Student: The target is a DUF3291 domain-containing protein: MPTLGWITPHPAPANTRVYVMASRFELKSLSDVPKFLVHSLRSWSQVKTARGVYGASLVAQPLRRTFFTLSAWQDRDTLFAYAKTDPHLTSMRASRAACRRSTFVYWEADSAELPISWDEAKRRLDAKAREDAAQSGHAA

The starting design is a 63-residue minibinder: MVKIIFRLFFGGDDPNFERLYRKYKRTGSPDAKEELKSYLDNNHFKGYSEEEKKAVLSAFFLL

The predicted pose of the binder on its target:
Amino acid sequence: MPTLGWITPHPAPANTRVYVMASRFELKSLSDVPKFLVHSLRSWSQVKTARGVYGASLVAQPLRRTFFTLSAWQDRDTLFAYAKTDPHLTSMRASRAACRRSTFVYWEADSAELPISWDEAKRRLDAKAREDAAQSGHAA
Amino acid sequence: MVKIIFRLFFGGDDPNFERLYRKYKRTGSPDAKEELKSYLDNNHFKGYSEEEKKAVLSAFFLL
Repeated sequence: MPTLGWITPHPAPANTRVYVMASRFELKSLSDVPKFLVHSLRSWSQVKTARGVYGASLVAQPLRRTFFTLSAWQDRDTLFAYAKTDPHLTSMRASRAACRRSTFVYWEADSAELPISWDEAKRRLDAKAREDAAQSGHAA
Repeated sequence: MVKIIFRLFFGGDDPNFERLYRKYKRTGSPDAKEELKSYLDNNHFKGYSEEEKKAVLSAFFLL
């Protein structure tokens, strides 16, 4: 499975809590993939220099129209400052219409748990998706 | 970015593709674009549907 492996732009201090986000994006059609992919890679370039980022990884399955992100941050505020900054902000707006389904999950972890495994991230994403489906009935 | 996109579709590196891609970006010529398409057809598109080929090509030409 193609993966941009875990990077550590800034090492997290020992014995520190970190804020983790994982996401899964499922696109409506294969024709949506080119633009979404390019936007994802622009966001990847942005995250490599973002303030307060301790780690990031990307799993892209473009021919399966599915994309996963995983990142660890100093705290919630540093994550959402990144998210509100271009090009990520523009990419999210442009990408929302292309998604059949988007799943986001957030949690805190100890810095000793970095790098976060994709098995754990996917487990949490699957649980969140089930919870989201149950709360909204059968709406996608 | 071209190396990353190539890896995401094909799982490896191809320096020959990268050279042809740089030629295309430098010149913008239709001949260079067709050379890239031919190269992918001959070397990397085995088993790809027409819709999948179109998606791959569109990704490279958006860069």

How does it sit?

Tutor: All structures and binding effects here are computed, not measured. The binder's M1 and first-helix residues I4, I5, L8 and F9 cover a hydrophobic patch of target L4, L37, L41, A60, P62 and L63. Its fourth helix lays E51 and A55 against target L30, S58 and A59 against P34, and L62 across P34, K35 and V38. Binder Y48 and E52 meet target L63.

Student: What does E52Q+A55E do in the first round?

Tutor: Predicted affinity decreases sharply. Binder E52 and A55 originally touch target L63 and L30, but the variant cannot be placed reliably, and this round cannot separate the two mutations.

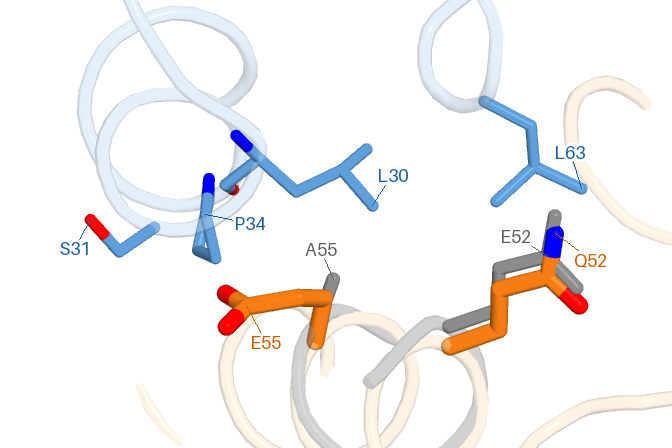
Binder E52Q+A55E near target L30, S31, P34 and L63, with old side chains gray, new ones orange and target residues blue. These views use one predicted model apiece and draw its polar contacts as dashes; the text goes by what most predictions agree on, which may be fewer bonds.

Student: And A59T?

Tutor: Computed binding goes up greatly, making this the best design so far. Threonine keeps alanine's contact with target P34, while the binder's own L63 gains one with target V38. The larger, branched side chain may fill the space beside the proline better.

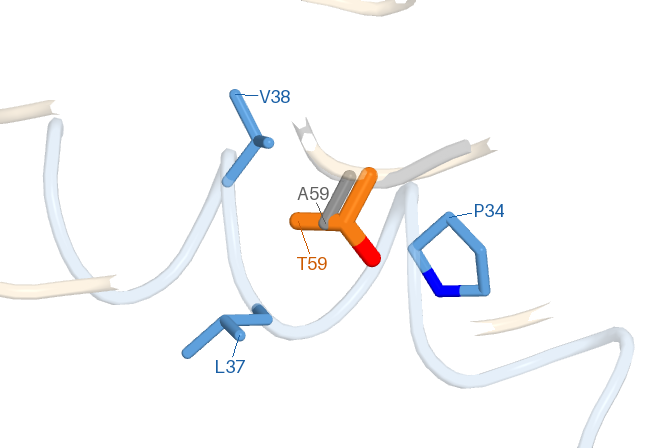
Binder A59T beside target P34, L37 and V38.

Student: What about adding R22A?

Tutor: It is predicted to be harmless but brings no gain, so R22 stays. Neither side chain at this second-helix position touches the target consistently.

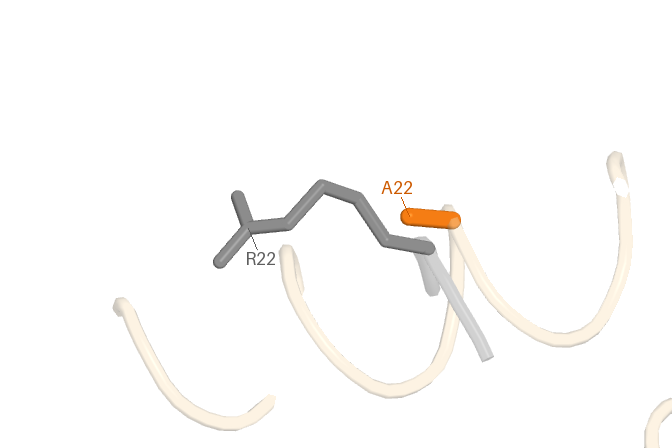
Binder R22A, with no target residue close enough to draw.

Student: How does Y21F+E51K fare?

Tutor: Predicted affinity increases, and both mutations join T59 in the best design so far. Binder position 21 has no lasting target contact either way, and K51 only grazes target L30, where glutamate rested against it. The contacts don't explain the gain, and neither mutation can be credited alone.

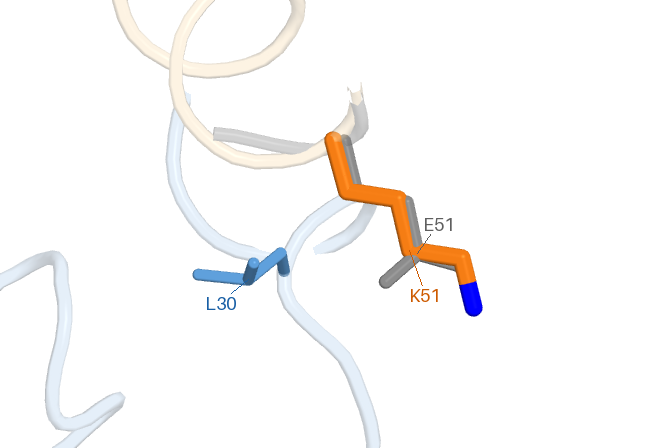
Binder E51K beside target L30.

Student: What does A55E do by itself?

Tutor: It is strongly disfavored by the calculation. Alanine lies against target L30, whereas glutamate leaves no reliable binding arrangement. A larger, charged group probably fits poorly there, which could also account for the first round.

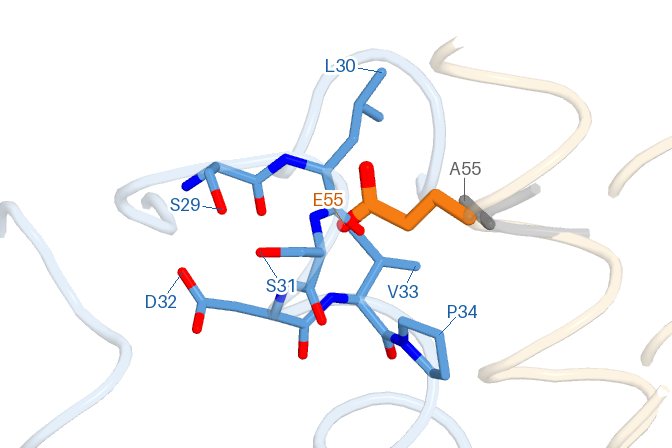
Binder A55E laid onto the earlier design's pose, near target L30, S31, D32, V33 and P34.

Student: And I5V+L62M?

Tutor: Computed binding is about unchanged, and neither is kept. Binder V5 loses target L37 and only brushes L41. Binder M62 retains target P34 and K35, but both it and binder L63 lose target V38. These contacts seem to tolerate some thinning.

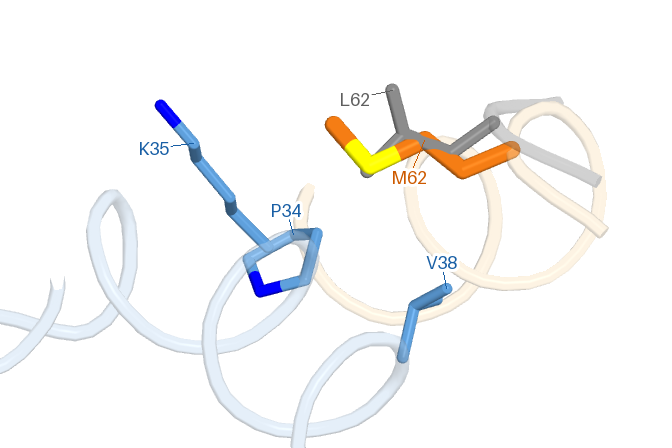
Binder L62M beside target P34, K35 and V38.

Student: What happens with the reversal, T59A?

Tutor: The variant is predicted to bind more weakly. Threonine now reaches target P34 and L37, while alanine reaches only P34. A new contact between binder M1 and target R42 apparently doesn't compensate, and T59 stays.

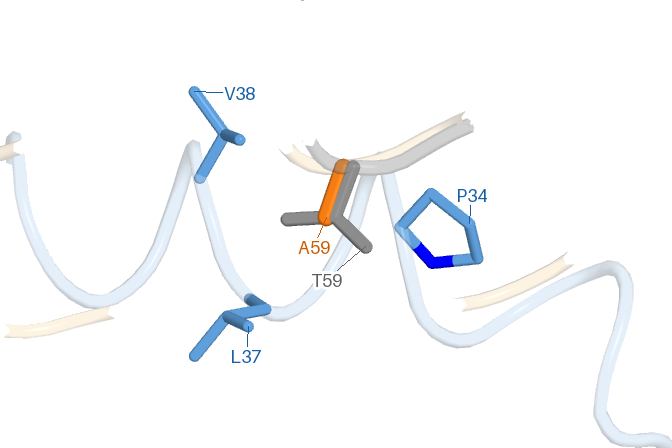
Binder T59A beside target P34, L37 and V38.

Student: How about A55R?

Tutor: Predicted affinity decreases steeply. Arginine keeps alanine's contact with target L30 and adds S31 and P34. Touching more need not mean fitting better: a long, charged side chain may crowd the spot where the fourth helix approaches the target.

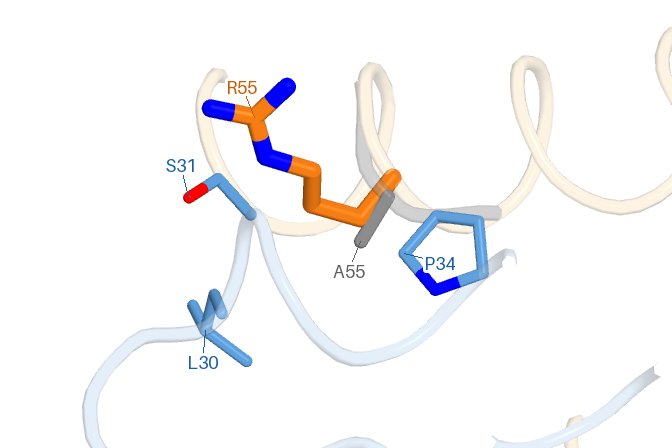
Binder A55R beside target L30, S31 and P34.

Student: What does L8K do in the first helix?

Tutor: It is predicted to be very harmful. Leucine at this stage touches target P2 and A60. Lysine touches target A60 and P62 and hydrogen-bonds to the A60 backbone, but that bond probably cannot repay the cost of moving a charge from water into nonpolar surroundings.

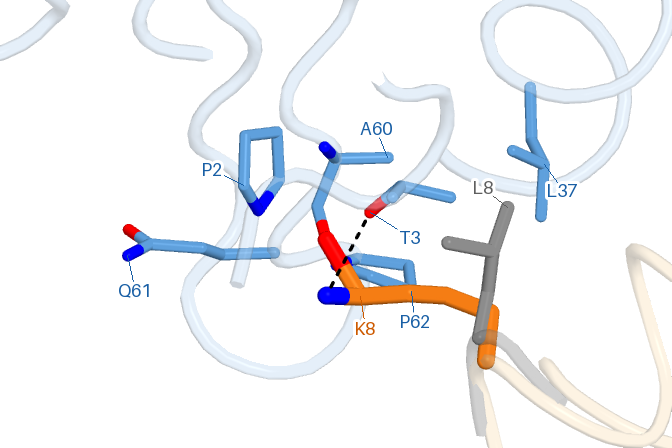
Binder L8K among target P2, L37, A60 and P62.

Student: And K51R+A55L?

Tutor: Computed binding goes down a long way. Binder R51 meets target L30 more fully than lysine does, but position 55 trades L30 for target V33, P34 and L63, and binder Y48 loses target L63. Leucine may be shifting the interface, though the pair leaves the cause uncertain.

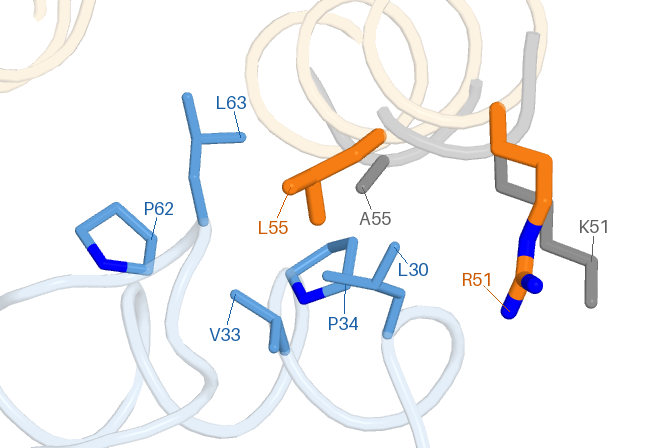
Binder K51R+A55L near target L30, V33, P34 and L63.

Student: What about K51V?

Tutor: Predicted affinity holds roughly steady, so K51 remains. Valine rests on target L30, which lysine only skims, suggesting that closer contact from this position is worth little.

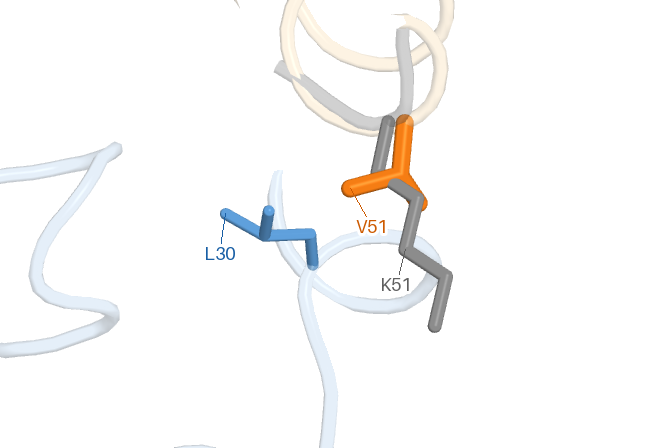
Binder K51V beside target L30.

Student: And next door, E52G?

Tutor: The calculation disfavors it. Glutamate leans on target L63, while glycine hardly reaches that residue or target L30. Losing the side chain likely costs packing, and glycine's flexibility may also loosen the helix.

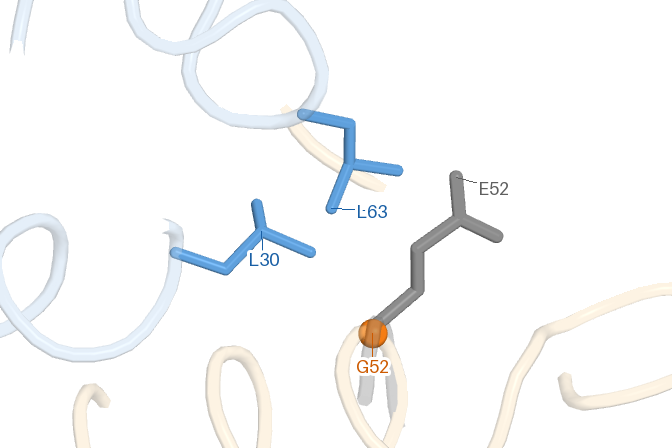
Binder E52G near target L30 and L63.

Student: How does L8I turn out?

Tutor: It is predicted to bind more tightly and becomes the best design so far. Isoleucine keeps target A60 and exchanges P2 for L41 and P62, although binder I4 loses target L4. Leucine and isoleucine are the same size, so the different branching probably suits this hydrophobic patch.

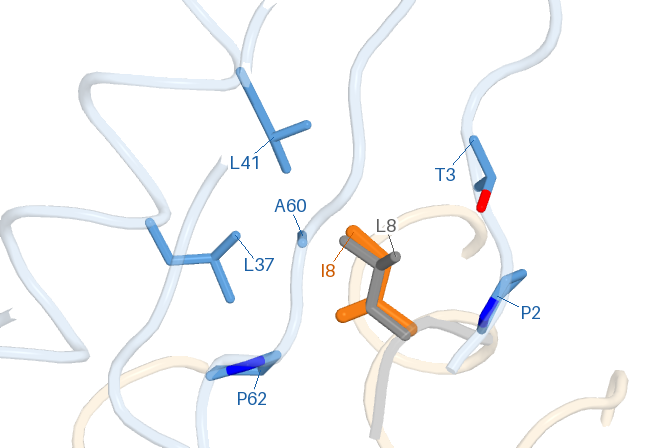
Binder L8I among target P2, L37, L41, A60 and P62.

Student: With I8 in place, what does T59A do?

Tutor: Predicted affinity decreases again. Both side chains touch target P34, and binder I5 even gains target L37, so the contacts alone don't explain the preference for threonine.

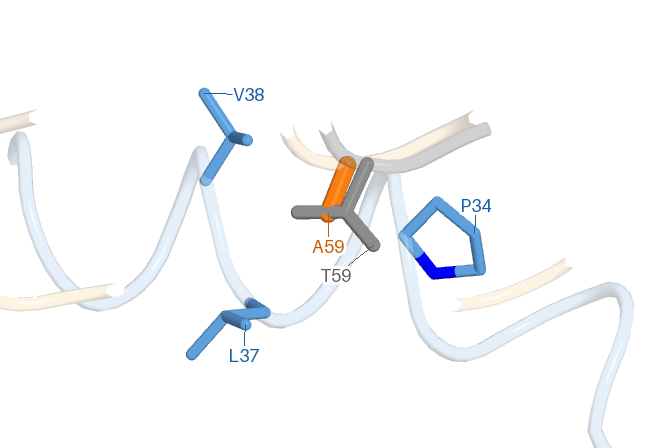
Binder T59A near target P34, L37 and V38.

Student: And I8M+E52R?

Tutor: The pair is predicted to be harmful. Binder M8 keeps target A60 and P62 and adds T3, L4 and L37, but loses L41. Binder R52 touches target L63 as glutamate does, and binder I4 regains target L4. Methionine's flexibility or the charge reversal could be responsible.

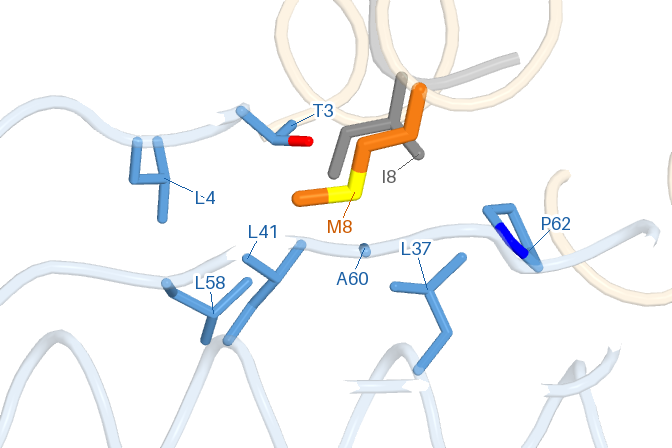
Binder I8M among target T3, L4, L37, L41, A60 and P62.

Student: What about G11L, in a loop?

Tutor: Computed binding goes down drastically. Glycine has no persistent target contact, yet with leucine the complex has no dependable structure. The loop may need a backbone shape that glycine adopts easily, or may lack room for leucine.

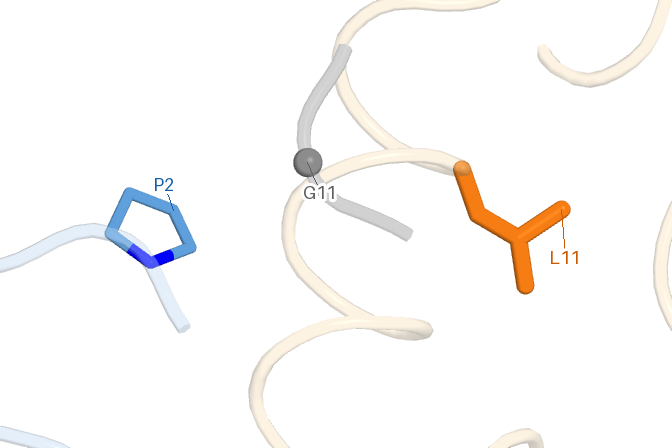
Binder G11L laid onto the earlier design's pose, near target P2.

Student: And A55L alone?

Tutor: It is predicted to bind far more weakly. Alanine now lightly touches target L30 and P34, whereas leucine presses against V33, P34 and L63. Since acidic, basic and hydrophobic replacements are all strongly disfavored, size is the likeliest shared problem.

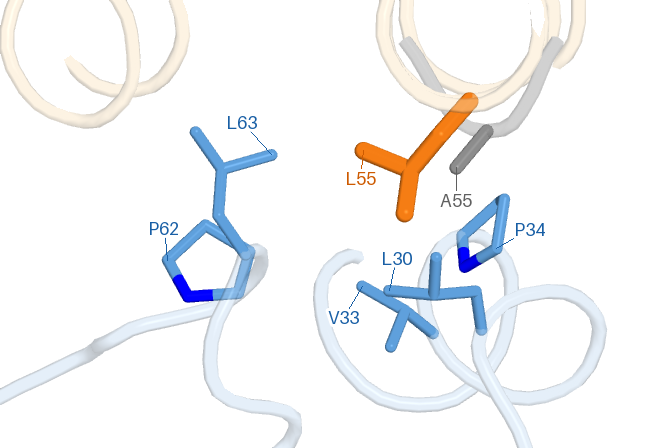
Binder A55L near target L30, V33, P34 and L63.

Student: Which design is best overall?

Tutor: The one carrying L8I+Y21F+E51K+A59T, which has a confidently modelled interface and is predicted to bind much more tightly than the start: MVKIIFRIFFGGDDPNFERLFRKYKRTGSPDAKEELKSYLDNNHFKGYSEKEKKAVLSTFFLL

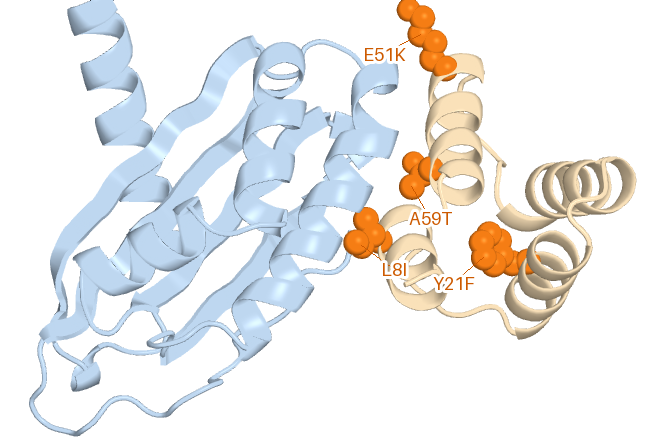
The final complex, with the target pale blue, the binder pale orange and side chains that differ from the start as orange spheres.

Student: So what does this target want from a binder?

Tutor: The predictions favor closely fitted, mostly nonpolar packing from two helices. Binder M1, I4 and I5 cover target L41, and binder F9 covers target L37, P62 and L63. Binder position 8 does best with isoleucine, spanning target L41, A60 and P62. Binder S58, T59 and L62 gather around target P34, with threonine consistently favored over alanine at 59, while binder Y48 and E52 rest on target L63.

Binder positions 22 and 51 tolerate change, as do 5 and 62 with conservative replacements. The predictions favor keeping A55 and G11 small, however little they touch, and avoiding lysine at 8, glycine at 52 and bulk at 55.